Designing a minibinder against an Alicyclobacillaceae nucleotidyltransferase family protein

A surface that mixes aromatic rings with charged groups poses a chemical problem: a binder must shield the rings from water without leaving buried polar groups unpaired. Here a 63-residue minibinder faced such a site on a nucleotidyltransferase family protein from Alicyclobacillaceae. All structures and outcomes were computed, and none was measured in a laboratory.

Target sequence: MDSFRKIGTDGSKHIAAIILAAGLSSRMGDFKPLLKFGPYTAVERAVSCFIEAGLSDITVVVGYRGEAVTEVLKPMDVKVVVNTQFEAGMYSSVQAGVRKLGVEVEAFFLLPVDHPLVAAATVKRMVDYYAFSGKGILYPTFHGRRGHPPLISVRYAHGILQNSGPQGLRGLLSLYVHDTFNVSVEDEAVLLDMDVPDDYQSLLHYLADKGHGANHGFPTFPGSR

Starting binder: RRRDLTDEEYYRLYRRFFGDRNLREFLRRFRRFKSPESRRRFIRAFKRFMDDVLNNEDYRRFQ

Folding the sequences together gives this model.
């Protein structure tokens, strides 16, 4: 068992994860956080990739139908934050999660629940590259395309909380190319989101293709072959 | 690929691209691992990182 259970680069500080699950899902017709991928909901899978990677400081930001999401998360070791301003858009949920970061956090992932199939191996590689690169903003890339989740140093937390620009988080972070590192991964799921019903079907096919191997009937998490 | 670098060559390139401070931090983290297996896993992750840096001109531009 490695010593990275409390994932971080400083012995007194650690890496956190923030999962964004507060949106309305209006273009889906169904409520995204509770859509099933095998035996687990999207939100459960989004949490699980961080748990499997060894993170213990995991926050889920909820809003619309937050009580239903909270109920599903009860058996999991996560914090739930309610964003009462979720109708202002996803950036308000980012701010709600960042506001709750403890003083021991050195960096944090941001994962929208609409990317529910990201592999734990991707998270582990991101943490390693954060430690090795000394950079404060990391994106996973698949075949040269940036995906989710970014890993962001808390040195950007104040700016995230103060930013009111029209381009949101992406606009703010794009100003810091000198402090950004792209992490090549073999995990296509970093690019796979769901916004409309066809996307959900595509994700189900992706998951089925990954799970086609000789699994002996045991459940597998996303990213298992 | 022509990736038969020695460990010493990897450390020298890391210091060149990321500086002495990052190399000292790398060594400090390496010392915290207690088992040969965990140390080997850490070194494999480091070499993967360096191979990505050496194979990607965009990464090299920021060094």
């Amino acid at each position: 068992m490695d010593s990275f259970r409390k994932i971080g680069t400083d012995g007194s500080k650690h890496i956190a994860a923030i999962i964004l699950a507060a949106g309305l899902s209006s273009r889906m017709g169904d409520f995204k956080p509770l859509l099933k991928f095998g035996p687990y909901t999207a939100v459960e899978r989004a949490v699980s990739c961080f748990i499997e990677a060894g993170l213990s400081d995991i926050t889920v930001v909820v809003g619309y139908r937050g009580e239903a999401v909270t109920e599903v998360l009860k058996p999991m070791d996560v914090k739930v934050v309610v964003n009462t301003q979720f109708e202002a858009g996803m950036y308000s949920s980012v701010q709600a999660g960042v506001r709750k970061l403890g003083v021991e956090v050195e960096a944090f992932f941001l994962l929208p629940v609409d990317h529910p199939l990201v592999a734990a191996a991707t998270v582990k590689r991101m943490v390693d590259y954060y430690a090795f690169s000394g950079k404060g903003i990391l994106y996973p890339t698949f075949h040269g395309r940036r995906g989710h989740p970014p890993l962001i140093s808390v040195r950007y937390a104040h700016g995230i909380l103060q930013n009111s620009g029209p381009q949101g988080l992406r606009g703010l972070l794009s100003l810091y190319v000198h402090d950004t590192f792209n992490v090549s991964v073999e995990d296509e799921a970093v690019l796979l989101d769901m916004d409309v019903p066809d996307d959900y079907q595509s994700l189900l096919h992706y998951l089925a293709d990954k799970g086609h191997g000789a699994n002996h009937g045991f459940p597998t998490f996303p990213g298992s072959r | 690929r022509r990736r038969d670098l020695t460990d010493e060559e990897y450390y020298r390139l890391y210091r060149r691209f990321f500086g002495d401070r990052n190399l000292r931090e790398f060594l400090r983290r390496f010392r915290r691992f207690k088992s040969p297996e965990s140390r080997r896993r850490f070194i494999r992750a480091f070499k993967r990182f360096m191979d990505d840096v050496l194979n990607n001109e965009d990464y090299r531009r920021f060094q």

In the starting model, binder residues Tyr14, Phe26, Phe42, Ala45, Phe46 and Phe49 converged from three helices on target Phe132. Every mutation below was made in the binder, and each variant was compared with the parent sequence, meaning the best design up to that point.

1. Consider p.Phe42Tyr with p.Ala45Arg: the pair was predicted to help binding. On helix 3, Tyr42 lay against target Phe132 as phenylalanine had. Position 45 exchanged its contact with that ring for packing and a salt bridge with target Asp128. The charge pairing plausibly contributed, although neither mutation was tested alone. Both were carried forward into the parent sequence.

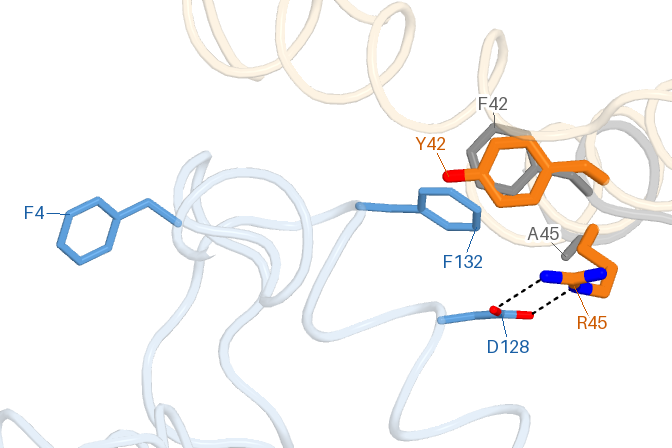
Close-up of p.Ala45Arg and p.Phe42Tyr, with old side chains gray, new ones orange, and target Phe4, Asp128 and Phe132 blue. Each close-up shows one of several predicted models, with close polar atoms joined by dashes; the text follows the consensus of the predictions, so the two can differ.

2. The pair p.Phe49Ala and p.Val53Leu was likely, relative to the parent sequence, very detrimental to binding. On helix 3, Phe49 had touched target Tyr129, Phe132, Ser133 and Phe181. Alanine kept the backbone hydrogen bond to target Tyr129 but rested only against target Phe132. Position 53 switched from target Phe181 to Tyr129, and the binder shifted. Losing the broad ring probably mattered, and the parent sequence was retained.

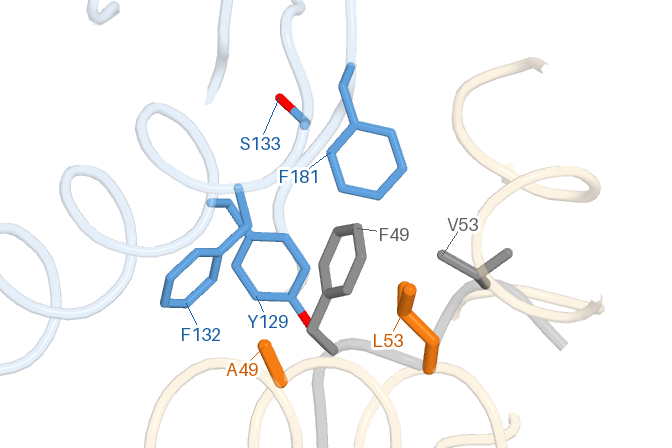
Mutations p.Phe49Ala and p.Val53Leu beside target Tyr129, Phe132, Ser133 and Phe181.

3. In the variant with p.Arg45Tyr, p.Phe49Tyr, p.Tyr59Asn and p.Phe62Leu, predicted recognition of the target was far poorer than in the parent sequence. The binder could not be placed reliably, so its new contacts were unknown. Positions 59 and 62 had lacked stable contacts in the parent, which cast suspicion on removing the salt bridge to target Asp128 or adding a hydroxyl at position 49.

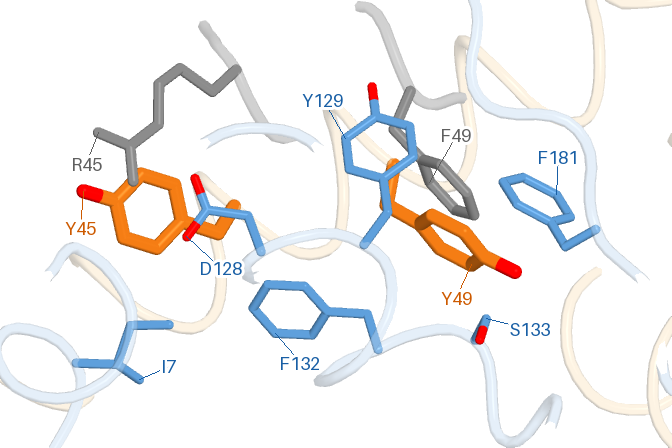
Mutations p.Phe49Tyr and p.Arg45Tyr beside target Asp128, Tyr129, Phe132 and Phe181.

4. Take p.Phe18Ala, p.Arg28Lys, p.Phe46Leu and p.Phe49Leu: together they greatly hurt predicted binding. In the parent sequence, Phe18 on helix 1 had met target Ser133, Arg28 on helix 2 had paired with target Asp10, and Phe46 and Phe49 had touched target Phe132. No trustworthy complex emerged, perhaps because smaller aliphatic groups could not replace flat rings.

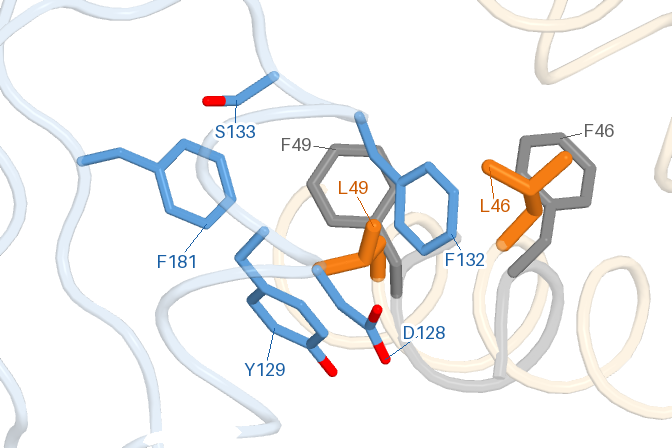
Mutations p.Phe49Leu and p.Phe46Leu, overlaid on the parent's pose, with target Tyr129, Phe132 and Phe181.

5. The set p.Phe18Leu, p.Tyr42His, p.Arg45Gln and p.Arg48Asp was expected to be highly detrimental to binding. It replaced the rings facing target Ser133 and Phe132, removed the charge paired with target Asp128, and reversed the charge near target Arg125. Any relief of repulsion apparently fell short, though the uncertain placement prevented a closer explanation.

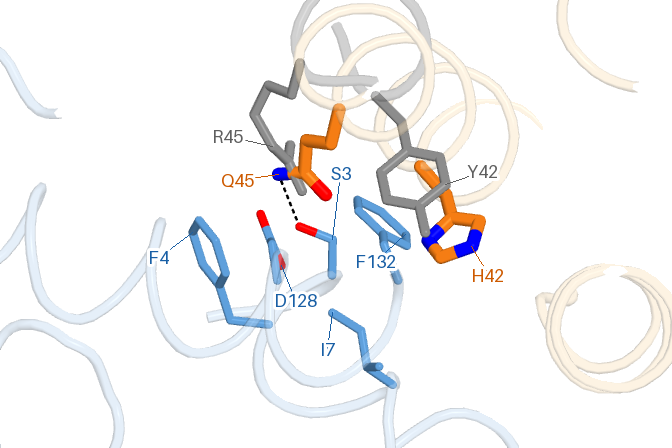
Mutations p.Arg45Gln and p.Tyr42His beside target Phe4, Asp128 and Phe132.

6. In the p.Val53Ala and p.Asp58Arg variant, modelled recognition was about equal to that of the parent sequence. The binder shifted, Ala53 still reached target Phe181, and previously unengaged position 58 hydrogen-bonded to the backbone of target Thr180. An added hydrogen bond thus did not guarantee a gain, and the variant was not adopted.

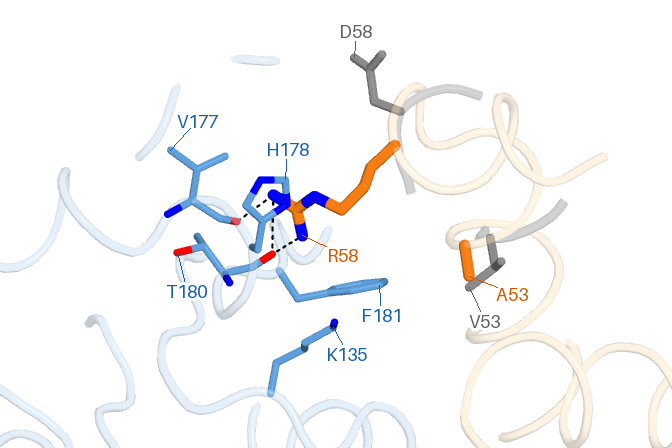
Mutations p.Asp58Arg and p.Val53Ala beside target His178, Thr180 and Phe181.

7. Consider p.Tyr42Leu with p.Arg45Lys: the pair was predicted to hurt binding severely. Leu42 still met target Phe132, and Lys45 kept the salt bridge to target Asp128 while also touching that ring. The binder moved, and Arg29 on helix 2 no longer lay against target Ala131. These modest contact changes did not readily explain so large a loss.

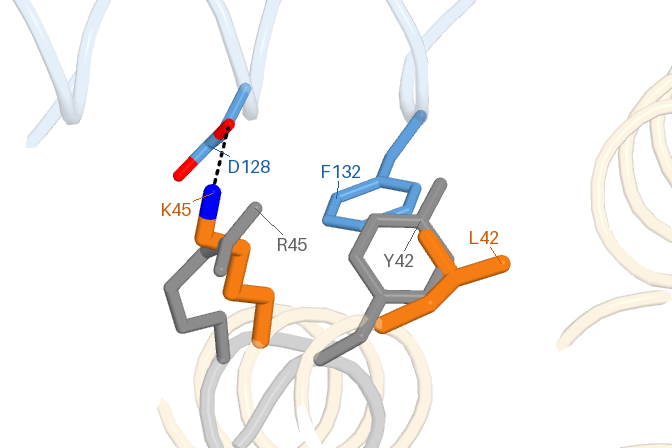
Mutations p.Arg45Lys and p.Tyr42Leu beside target Asp128 and Phe132.

8. Combining p.Arg45Lys, p.Arg48Leu, p.Phe49Trp and p.Phe62Leu was likely detrimental to binding, relative to the parent sequence. Trp49 gained target Asp128 but lost target Phe181, which Leu62 now touched. Lys45 met target Phe132 without forming the salt bridge, Leu48 made no lasting contact, and Asp52 lost its hydrogen bond to target Tyr129. The bulkier indole may have driven the accompanying shift of the binder.

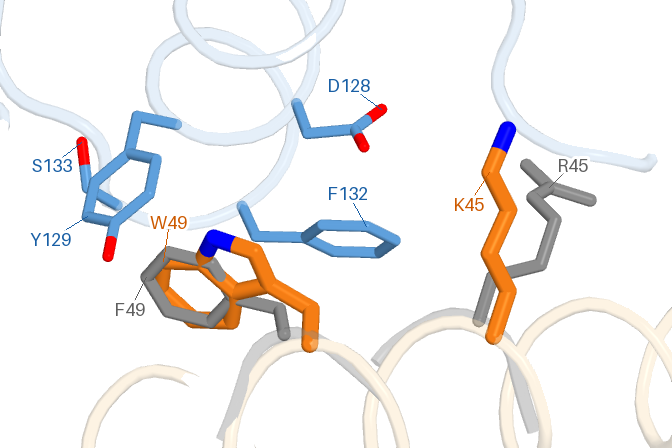
Mutations p.Phe49Trp and p.Arg45Lys, with the parent overlaid on the new pose, beside target Asp128, Tyr129, Phe132 and Ser133.

9. In the p.Tyr14Glu and p.Phe18Met variant, computed recognition was far poorer than in the parent sequence. On helix 1, Tyr14 had both touched target Phe132 and hydrogen-bonded to its backbone, while Phe18 had covered target Ser133. The new arrangement was unresolved, but a carboxylate would be a poor substitute for tyrosine's ring and hydrogen-bond donor.

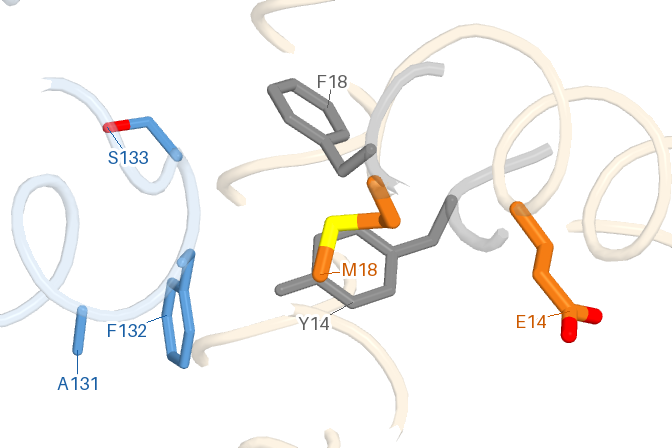
Mutations p.Phe18Met and p.Tyr14Glu beside target Ala131, Phe132 and Ser133.

10. Take p.Phe18Tyr with p.Asp52Phe: the pair sharply weakened predicted binding. Tyr18 preserved the contact with target Ser133, whereas position 52 traded its hydrogen bond and packing with target Tyr129 for contact with target Phe181. The binder shifted, and Arg29 lost a hydrogen bond to the backbone of target Ala131. Extra aromatic surface seemingly could not repay these polar losses.

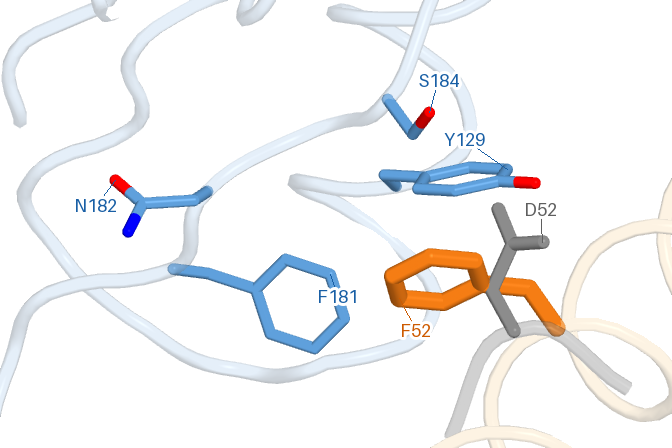
Mutation p.Asp52Phe beside target Tyr129, Phe181, Asn182 and Ser184.

11. The set p.Tyr14Met, p.Asn22Asp, p.Arg28Lys and p.Arg48Trp was expected to be very harmful to binding. Methionine could not reproduce the Tyr14 hydrogen bond to target Phe132. Aspartate added charge where Asn22 had grazed target Ser133 and Gly134, lysine shortened the partner of target Asp10, and tryptophan added bulk near target Arg125. With no dependable model of the complex, the cause remained open.

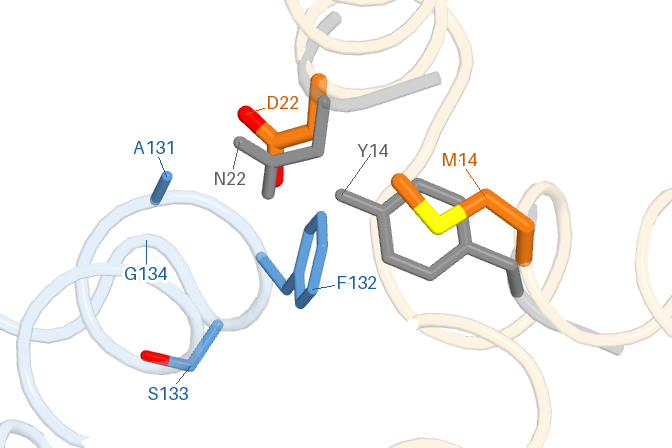
Mutations p.Asn22Asp and p.Tyr14Met, overlaid on the parent's pose, with target Phe132, Ser133 and Gly134.

12. In the variant with p.Arg32Gln, p.Tyr42His, p.Phe46Ile and p.Tyr59Arg, predicted recognition fell far below that of the parent sequence. Of the replaced residues, only Tyr42 and Phe46 had consistently touched the target, both at its Phe132. The binder's placement was uncertain, but polar histidine and branched isoleucine may have enclosed that ring poorly.

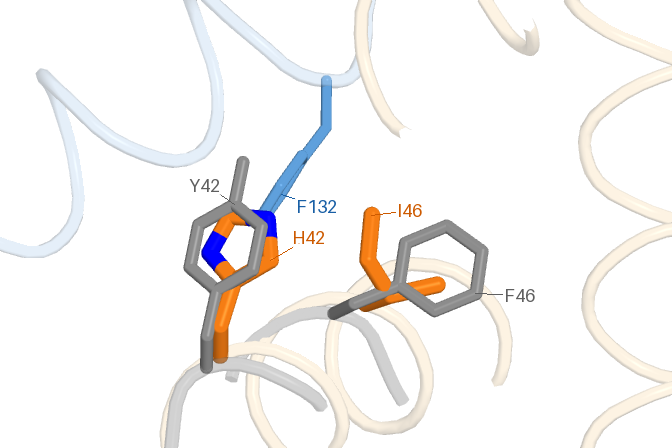
Mutations p.Tyr42His and p.Phe46Ile, overlaid on the parent's pose, with target Phe132.

13. Consider p.Arg45His, p.Arg48Gly, p.Phe49Asp and p.Asp52Ile: together they were predicted to hurt binding greatly. They removed the side chains paired with target Asp128 and Tyr129 and put a charge where Phe49 had sat among target rings. Glycine may also have loosened helix 3. No convincing bound arrangement was found.

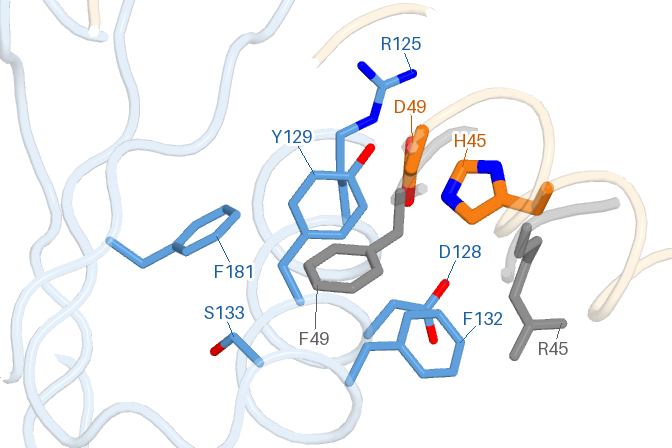
Mutations p.Phe49Asp and p.Arg45His, overlaid on the parent's pose, with target Asp128, Tyr129, Phe132 and Phe181.

14. The pair p.Arg32Gln and p.Phe49Ala was likely, relative to the parent sequence, strongly detrimental to binding. The complex could not be modelled with confidence. Because Arg32 on helix 2 had had no stable target partner, the simplest inference was that a methyl group at position 49 could not span target Tyr129, Phe132 and Phe181.

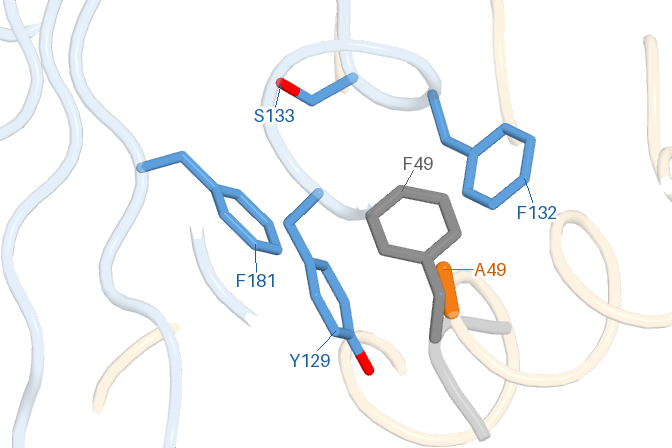
Mutation p.Phe49Ala beside target Tyr129, Phe132, Ser133 and Phe181.

15. In the variant with p.Glu25Lys, p.Val53Ala, p.Asp58Arg and p.Phe62Tyr, predicted recognition was improved over the parent sequence. Ala53 touched target Phe181 as valine had, and the other positions made no persistent contact before or after, so contacts did not explain the gain. Comparison with variant 6 pointed to Lys25, Tyr62 or both, at least in this background. All four mutations entered the parent sequence.

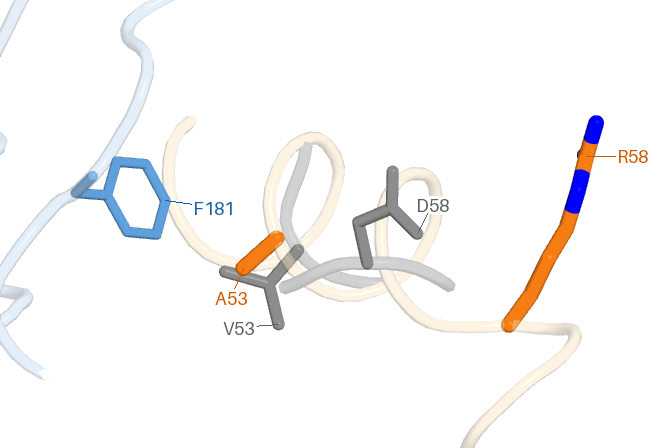
Mutations p.Val53Ala and p.Asp58Arg, with target Phe181.

16. Take p.Asn22Pro with p.Arg48Glu: the pair greatly hurt predicted binding relative to the new parent sequence. Glu48 replaced a like-charge encounter with a salt bridge to target Arg125, and Asp52 also paired with that arginine. Pro22 lost the light contact with target Ser133 and Gly134. Proline may have disturbed helix 2 and outweighed the new charge pairs, but neither mutation was isolated.

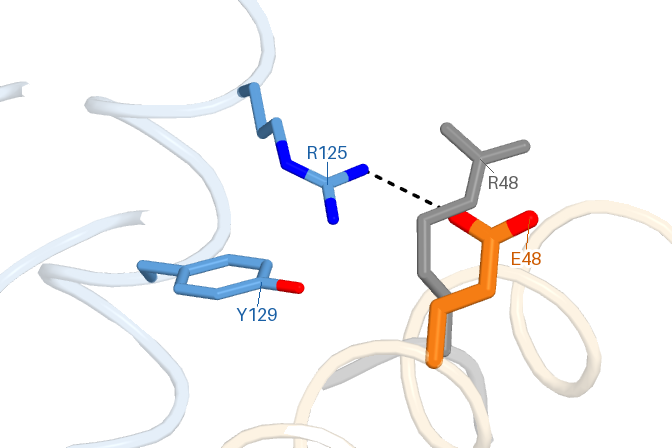
Mutation p.Arg48Glu beside target Arg125 and Tyr129.

The best design overall was variant 15, carrying p.Glu25Lys, p.Phe42Tyr, p.Ala45Arg, p.Val53Ala, p.Asp58Arg and p.Phe62Tyr. Its interface was modelled confidently, and its predicted binding was far better than that of the starting binder.

Final binder: RRRDLTDEEYYRLYRRFFGDRNLRKFLRRFRRFKSPESRRRYIRRFKRFMDDALNNERYRRYQ

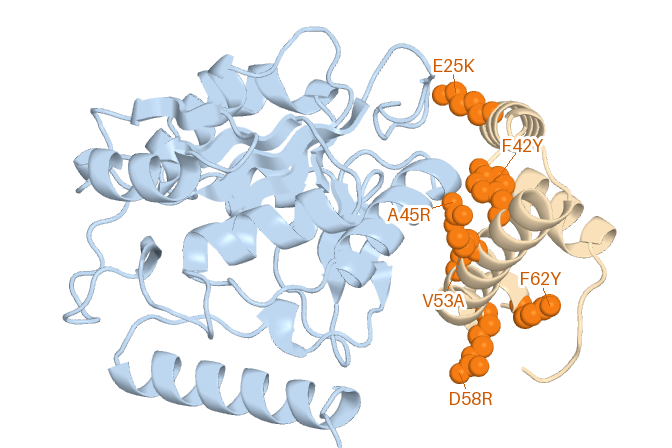
The whole final complex, with the target pale blue, the binder pale orange, and side chains that differ from the start as orange spheres.

The predictions favored an aromatic enclosure for target Phe132, built from binder Tyr14, Phe26, Tyr42, Phe46 and Phe49, with Phe18 covering target Ser133 and Phe181. Phenylalanine appeared best suited to position 49, since every variant replacing it fared worse, although each carried other mutations too. Around this core, the models favored polar partners: Arg45 for target Asp128, Asp52 for target Tyr129, and Tyr14 and Arg29 for the target backbone. Alanine sufficed at position 53. The predictions argued against combinations that shrank or charged the core rings, removed those polar partners or put proline into helix 2, even when attractive new contacts appeared.